User: Which surface of the Rhizobium BON domain-containing protein does this antibody Fv cover?

Target: MSVDRKDLGVVARAATALPEAADIESAVYDALACAADIDPTYIFVSAHGAEITLSGWVSGRAEISKAAEVAQQTRGVQKVRNELSQTL

Starting design: VH: EVQLVESGGGLVQPGRSLRLSCTASGFTFSKYYMDWVRQAPGKGLEWVAEIRRMKKGYHTEYAESVKGRFTISRDDSKSIVYLQMNSLRTEDTALYYCTRTPRPGVATRNRLYMDVWGKGTTVTVSS VL: DIQMTQSPSSVSASVGDRVTITCRASQSFEFLFNWYQQKPGKAPKLLIYKASKLESGVPSRFSGSGSGTDFTLTISSLQPEDFASYFCQQEYPTTTTFGGGTKVEME

Modelled complex:
């Protein structure tokens, strides 16, 4: 039983196919940009398969864990490596 | 279509004040970080100040050389960024550029560079 | 705080020459490392962002490379319109630093 690509008629529906690393990367950037409690300006997202690495800086300690949570909840993400630092 | 136009420069004596303005058009001003960068005659570029957008509490940062003397501010309803320059010194003499940093956005990568520059306004501080 | 050393401060070159400009940052982050071109009397223009990515409309003769503390801008075959000053930039959350600049002049 295979998934018919016609059922995915909208290109933006990545939930039923394992997306490319670049697609996952963009989806995580979009999710961070929409998050209410995060300034994503200095957050950099790198994808290797379904593993996401977050690097760079955030201003609040709570943003470190919040950013990882947002990335983990993004479709296609299986693992998040959290390398964010807090600025002073 | 996208434009930044600086004004308010001039000749002033040391110790005096000036306020620079930068009027923005052609884009949604309130969603961008804005900066001032200066260039002394025949010299390189020196970053001066940055102001973030309302969603980030209008957070500001300053170069050490101007901290305590200069204040950056913005009026989103008028699409203007200001630089209040107090206690001016001769070493503040420069062409002052207003710049825009691309906003983080849906389906875009963070691009932290100054993508739009004005033509600048000249500040000369001399006796 | 952050130190940025750009070299050479000037170079005399001819059309067709390969020109290499170097910046060293005391601490660097390649995703926030940029190169700008400035022609006389004009505002700077972005050439390269994220150390190696060409801005739209920038000719392919320009390239950027580097990571860690050392970054280079290369012009593979200098054209008449490339005589200008070039600046590297490293951005951090609390500050932004430009290199001192490199003036590329006609020999």
């Amino acid at each position: 039983m295979s998934v018919d690509r016609k059922d995915l008629g909208v290109v933006a529906r990545a939930a039923t196919a394992l997306p490319e690393a670049a697609d996952i990367e963009s989806a995580v950037y979009d999710a961070l940009a929409c998050a209410a409690d995060i300034d994503p300006t200095y957050i950099f997202v790198s994808a290797h398969g379904a593993e996401i690495t977050l690097s760079g800086w955030v201003s609040g300690r709570a943003e470190i864990s919040k950013a990882a949570e947002v990335a983990q909840q993004t479709r296609g993400v299986q693992k998040v490596r959290n390398e964010l630092s807090q600025t002073l | 279509e996208v434009q930044l136009v600086e004004s308010g420069g001039g000749l002033v004596q040391p110790g005096r004040s000036l306020r620079l303005s930068c009027t923005a058009s052609g884009f949604t001003f309130s969603k961008y970080y804005m900066d001032w960068v200066r260039q002394a005659p025949g010299k390189g570029l020196e970053w001066v100040a940055e102001i973030r957008r309302m969603k980030k509490g209008y957070h500001t940062e300053y170069a050490e050389s101007v901290k305590g003397r200069f204040t950056i501010s913005r009026d989103d309803s008028k699409s203007i960024v200001y630089l209040q320059m107090n206690s001016l010194r001769t070493e503040d003499t420069a062409l002052y550029y207003c710049t825009r940093t691309p906003r983080p956005g849906v389906a875009t990568r963070n691009r932290l560079y100054m993508d739009v520059w004005g033509k600048g306004t000249t500040v000369t501080v001399s006796s | 705080d952050i130190q940025m050393t750009q070299s050479p401060s000037s170079v005399s070159a001819s059309v067709g020459d390969r020109v290499t400009i170097t910046c060293r940052a005391s601490q660097s982050f390649e995703f926030l490392f940029n190169w700008y071109q400035q022609k006389p009397g004009k505002a700077p223009k972005l050439l390269i962002y994220k150390a190696s990515k060409l801005e739209s409309g920038v000719p392919s003769r320009f390239s950027g490379s580097g990571s860690g503390t050392d970054f280079t801008l290369t012009i593979s075959s200098l054209q008449p319109e490339d005589f200008a000053s070039y600046f590297c930039q490293q951005e951090y959350p609390t500050t932004t630093t430009f290199g001192g600049g490199t003036k590329v002049e006609m020999e």

Advisor: It centers on the target's D39 to F44 stretch, a loop running into a strand, flanked by helix residues Y29 and D30 and loop residues W57 and T87. The heavy chain (HC) covers the helix and central loop, while the light chain (LC) lies against the target's aromatic Y42, F44 and W57. Numbering is sequential along each chain, not an antibody scheme. All structures and outcomes here are computed predictions about the interface, not measurements.

User: Each step is compared with the parent sequence, the best design so far. What does HC K56N+V106I with LC F31Y+P93R do?

Advisor: The calculation disfavors it. In the parent, HC K56 forms a salt bridge with target D39, while HC V106, LC F31 and LC P93 supply packing. Asparagine gives up that charge, and arginine puts a long, charged chain beside target Y42 and W57. Either might hurt, but the variant has no reliable pose to show it.

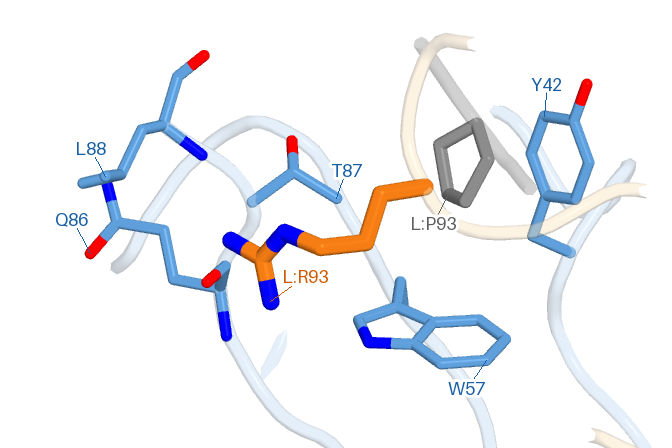
LC P93R laid onto the parent's pose near target Y42, W57 and T87, with the old side chain gray, the new one orange and target residues blue. The close-ups each come from a single predicted structure, whose polar contacts are dashed; the discussion ignores those that don't recur across predictions.

User: And HC A107V with LC P93H?

Advisor: This is predicted to be damaging. HC A107 has no steady contact, whereas LC P93 rests against target Y42, W57 and T87. The new placement is uncertain, though compact proline may fit there better than histidine or arginine.

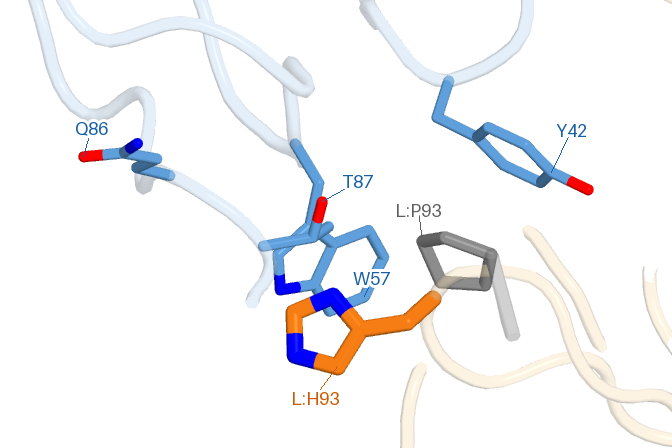
LC P93H laid onto the parent's pose beside target Y42, W57 and T87.

User: What about HC T108W+N110S with LC F31A+L32V?

Advisor: The step is disfavored. HC T108 has no steady partner, but HC N110 hydrogen-bonds to the backbone of target P40, T41 and I43, and both LC residues lean on target F44. Shorter side chains may fail to reach these partners, although no dependable pose confirms that.

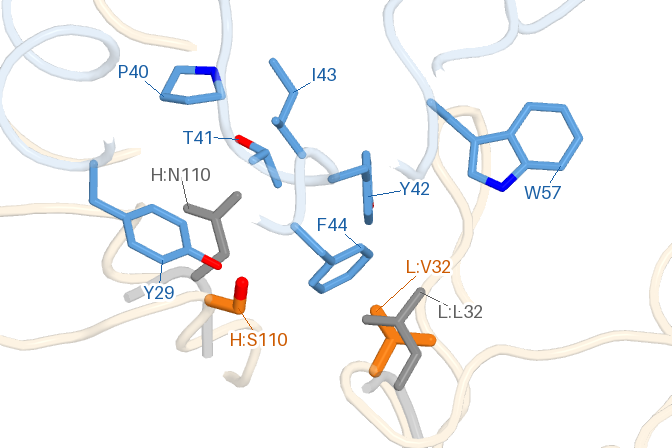
HC N110S and LC L32V near target Y29, P40 through F44, and W57.

User: How does HC N110F+L112G fare?

Advisor: It is predicted to be damaging, and its contacts remain unresolved. Phenylalanine cannot reproduce asparagine's side-chain hydrogen bonds, and glycine has nothing to replace leucine's packing against target T41 and Y42. Either loss could account for the result.

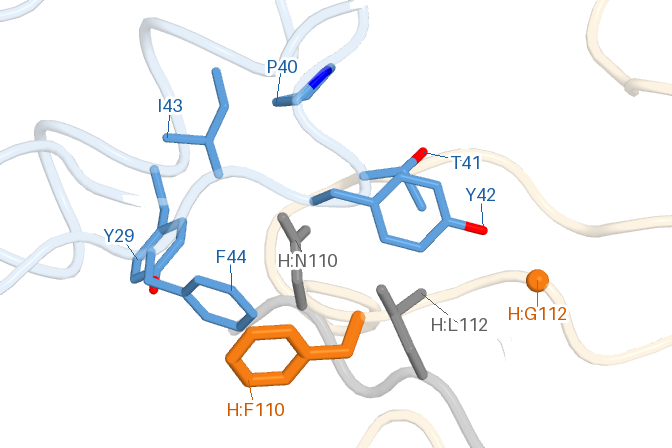
HC N110F+L112G beside target Y29 and P40 through F44.

User: What happens with HC T108Y and LC F29I?

Advisor: The calculation disfavors the pair. LC F29 lies against target F44 and W57, where a flat ring may fit better than branched isoleucine. That is only an inference, since the variant cannot be placed with confidence and HC 108 changes too.

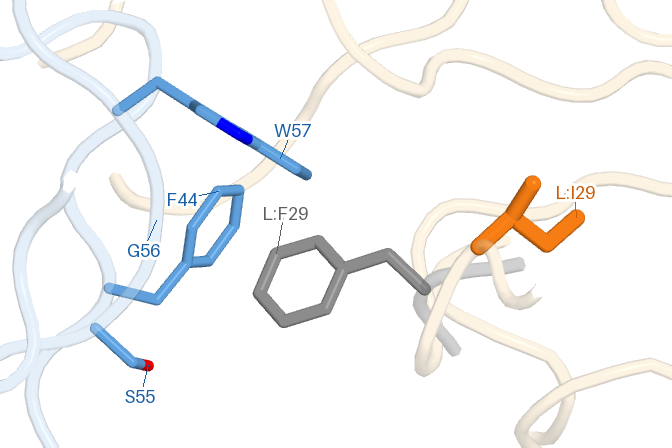
LC F29I laid onto the parent's pose near target F44 and W57.

User: And LC F29Y+Y92T?

Advisor: This is disfavored, so the starting design remains the parent sequence. Both original rings touch target W57. One gains a hydroxyl and the other gives way to a small polar side chain, but without a trustworthy pose the cause stays open.

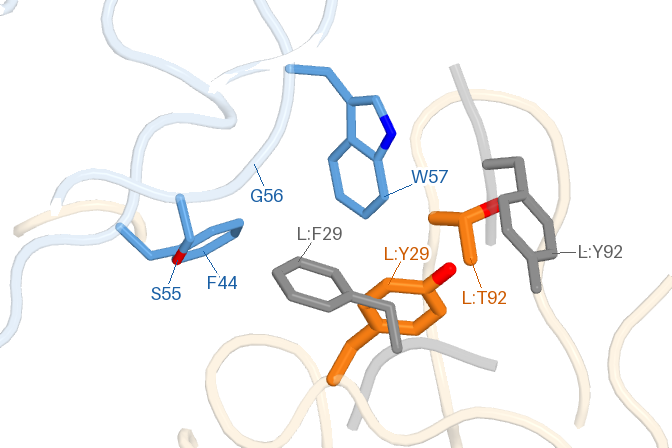
LC F29Y+Y92T beside target F44, S55, G56 and W57.

User: What about HC K56S+A107G+L112P with LC E91K?

Advisor: The combination is predicted to be advantageous and becomes the parent sequence. HC S56 hydrogen-bonds to target D39 in place of lysine's salt bridge. The backbone of HC G107 gains a hydrogen bond to target D30, and HC P112 packs against target Y42 and F44, where leucine meets T41 and Y42.

LC K91 still touches target Y42 but loses glutamate's hydrogen bond, which HC E50 now supplies. HC Y33 trades its bond to target T41 for packing against D39 and Y42, while HC V106 leaves target D30 and LC P93 leaves target Y42. The gain may come from this broad rearrangement, and no single substitution can be credited.

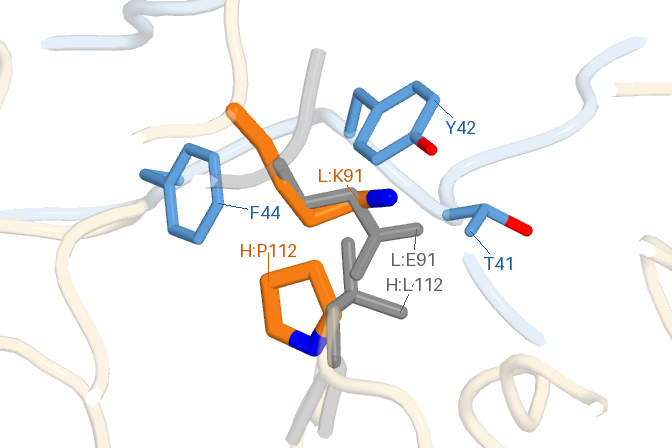
HC L112P and LC E91K with target T41, Y42 and F44.

User: From there, what does HC H59A+T101H+P112E with LC F29M do?

Advisor: It is strongly disfavored by the calculation. In the parent, HC H59 holds target L88, HC T101 grazes target T41, and HC P112 and LC F29 cover the aromatic patch. No reliable pose emerges, but burying a glutamate against target Y42 and F44 is one plausible cost.

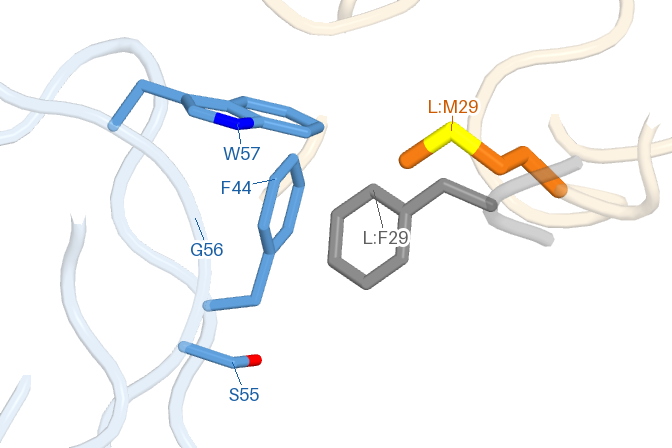
LC F29M near target F44, S55, G56 and W57.

User: How about HC N110D with LC F31Y?

Advisor: These substitutions are predicted to be damaging. LC Y31 still meets target F44, as does HC D110, but the latter loses target Y29 and the backbone bonds to T41 and I43. The bond from HC G107 to target D30 is among other losses. Aspartate resembles asparagine in shape but lacks its hydrogen-bond donor, which this stretch of backbone probably needs.

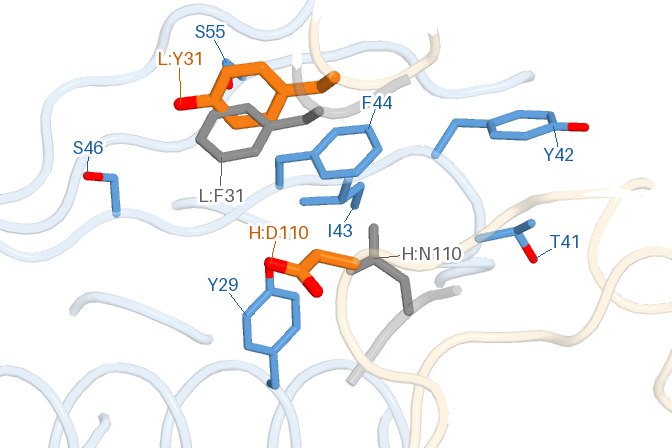
HC N110D and LC F31Y near target Y29, T41, I43 and F44.

User: And HC R52M+R53Y+S56L+R109L?

Advisor: The calculation disfavors this set. HC 52 loses its hydrogen bonds to target S59 and T87, while HC 53 and HC 56 give up their salt bridge and hydrogen bond to target D39. HC L109 keeps only packing on the target helix, losing the salt bridge to E25. Greasier side chains appear poorly matched to these polar partners.

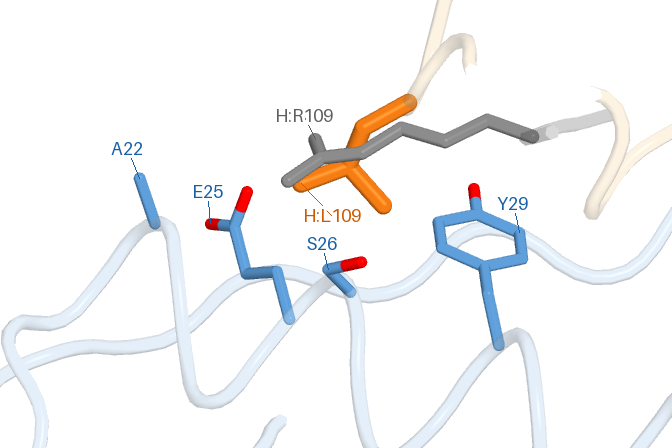
HC R109L beside target A22, E25, S26 and Y29.

User: What does HC R103Q+R109Y do?

Advisor: It is predicted to be tolerated, with about the same result, and is not carried forward. HC 103 only brushes target T41 either way. HC Y109 stays against target Y29 but drops arginine's polar links to A22, E25 and S26. Those links seem dispensable, hinting that the previous step's cost lies more in CDR-H2, at HC 52, 53 and 56.

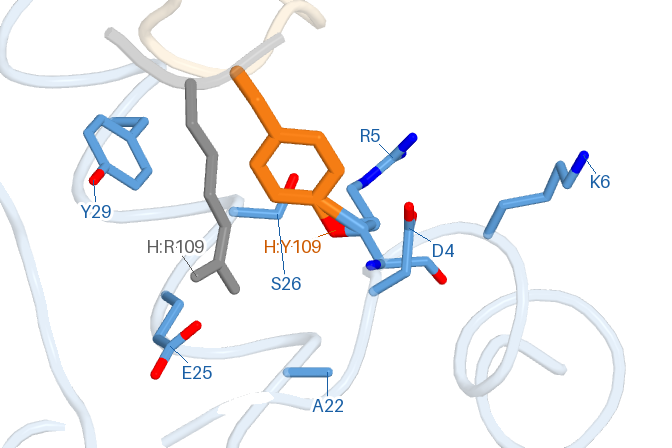
HC R109Y near target A22, E25, S26 and Y29.

User: What about HC Y33I+N110M?

Advisor: This step is disfavored. HC I33 keeps target T41 but loses tyrosine's hydrogen bond to D39 and its packing against D39 and Y42. HC M110 touches target Y29 and T41 without bonding to the backbone. Nonpolar contact alone seems a poor replacement.

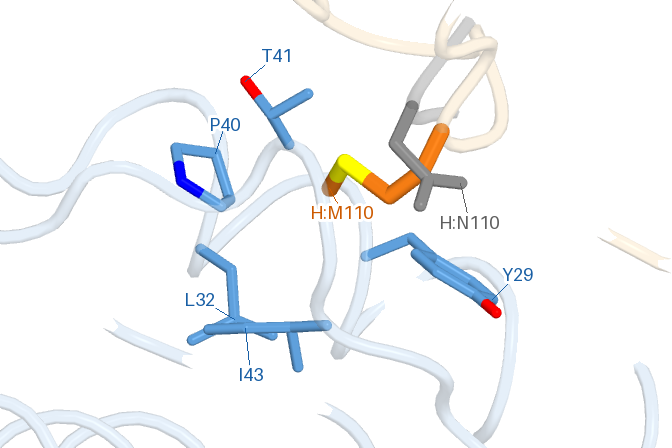
HC N110M, with the parent laid onto the new pose, near target Y29, T41 and I43.

User: And HC R53L+N110G?

Advisor: The pair is predicted to be damaging. Neither new residue holds a steady contact, so HC 53's salt bridge to target D39 and HC 110's bonds to the target backbone vanish. The pose shifts, and LC P93 regains target Y42 as HC E50 and R52 lose their hold on it. The replaced residues may help keep the binder aligned.

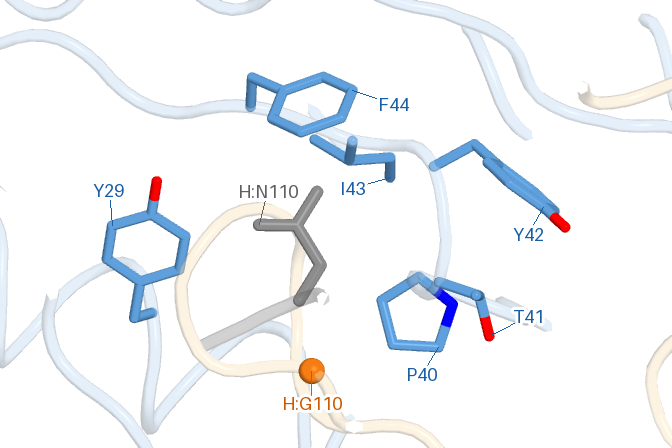
HC N110G beside target Y29 and P40 through F44.

User: How does HC G107R with LC F31M compare?

Advisor: The calculation is essentially neutral, and the parent sequence stays. HC R107 keeps the bond to target D30, plausibly because it comes from the backbone, and LC M31 still covers target F44. A few contacts elsewhere disappear at no evident cost.

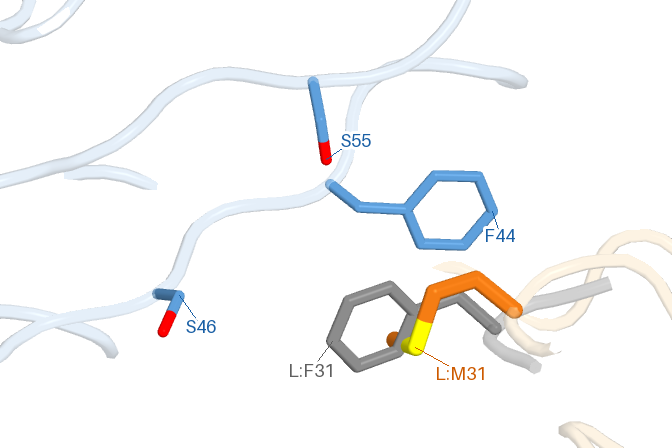
LC F31M near target F44, S46 and S55.

User: What happens with HC P104L and LC Y92D?

Advisor: This is favored by the calculation, and both substitutions are carried forward. Proline at HC 104 meets target P40 and T41, whereas leucine keeps P40 and reaches Y29, L32 and A33 on the target helix. LC D92 only skims target W57, where tyrosine packs, and LC F29 leaves target F44 and S55. The new hydrophobic packing may outweigh those losses, though neither substitution is isolated.

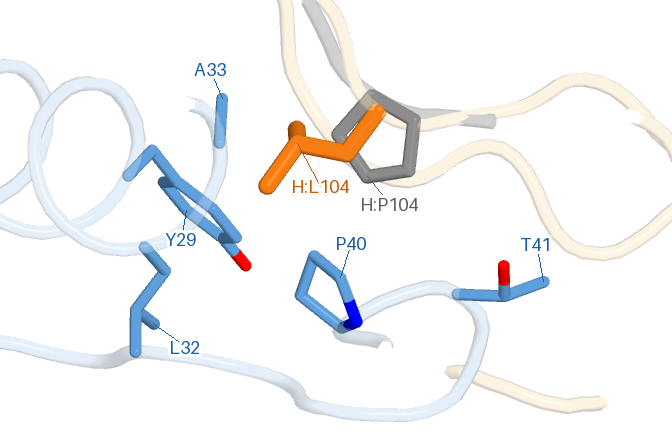
HC P104L among target Y29, L32, A33, P40 and T41.

User: And HC G57D+P102Q?

Advisor: It is predicted to be advantageous and becomes the parent sequence. HC 57 has no steady contact before or after, and HC 102 just grazes target T41 in both, so the contacts do not explain the gain. Replacing glycine and proline might alter the shapes these loops prefer.

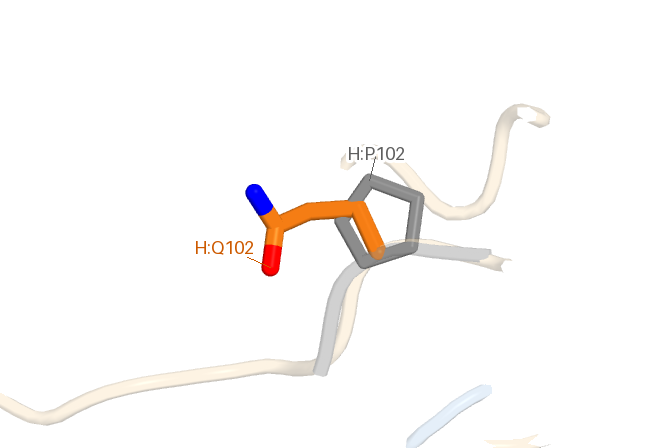
HC P102Q, with no target residue close enough to be drawn.

User: Which design is best overall?

Advisor: The one carrying HC K56S+G57D+P102Q+P104L+A107G+L112P and LC E91K+Y92D. The calculation strongly favors it over the start, and its interface is confidently predicted.

Final design: VH: EVQLVESGGGLVQPGRSLRLSCTASGFTFSKYYMDWVRQAPGKGLEWVAEIRRMKSDYHTEYAESVKGRFTISRDDSKSIVYLQMNSLRTEDTALYYCTRTQRLGVGTRNRPYMDVWGKGTTVTVSS VL: DIQMTQSPSSVSASVGDRVTITCRASQSFEFLFNWYQQKPGKAPKLLIYKASKLESGVPSRFSGSGSGTDFTLTISSLQPEDFASYFCQQKDPTTTTFGGGTKVEME

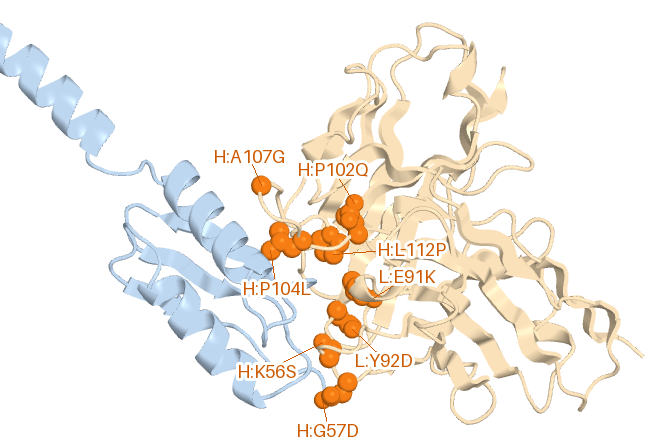
The whole final complex, with the target pale blue, the binder pale orange and side chains that differ from the start as orange spheres.

User: What does this target want from a binder?

Advisor: The predictions favor a polar grip on its central loop, with hydrophobic packing alongside. Asparagine at HC 110 bonds to the backbone of target P40, T41 and I43, and every step replacing it is disfavored, though always with other substitutions. Around target D39, Y42, S59 and T87, the favored design offers hydrogen-bonding side chains at HC Y33, E50, R52 and S56, with HC R53 and K55 lying against the acidic target D39.

For packing, the predictions favor leucine at HC 104 between the target's helix and P40, proline at HC 112 against target Y42 and F44, and nonpolar residues at LC 31, 32 and 93 over target F44 and W57. HC 103, 107 and 109 accept some variation, and LC 31 tolerates methionine.

As far as grouped substitutions can show, the changes to avoid are losing the HC 110 amide, making the partners of target D39 hydrophobic, placing glutamate or glycine at HC 112, and crowding LC 93 with a large polar side chain.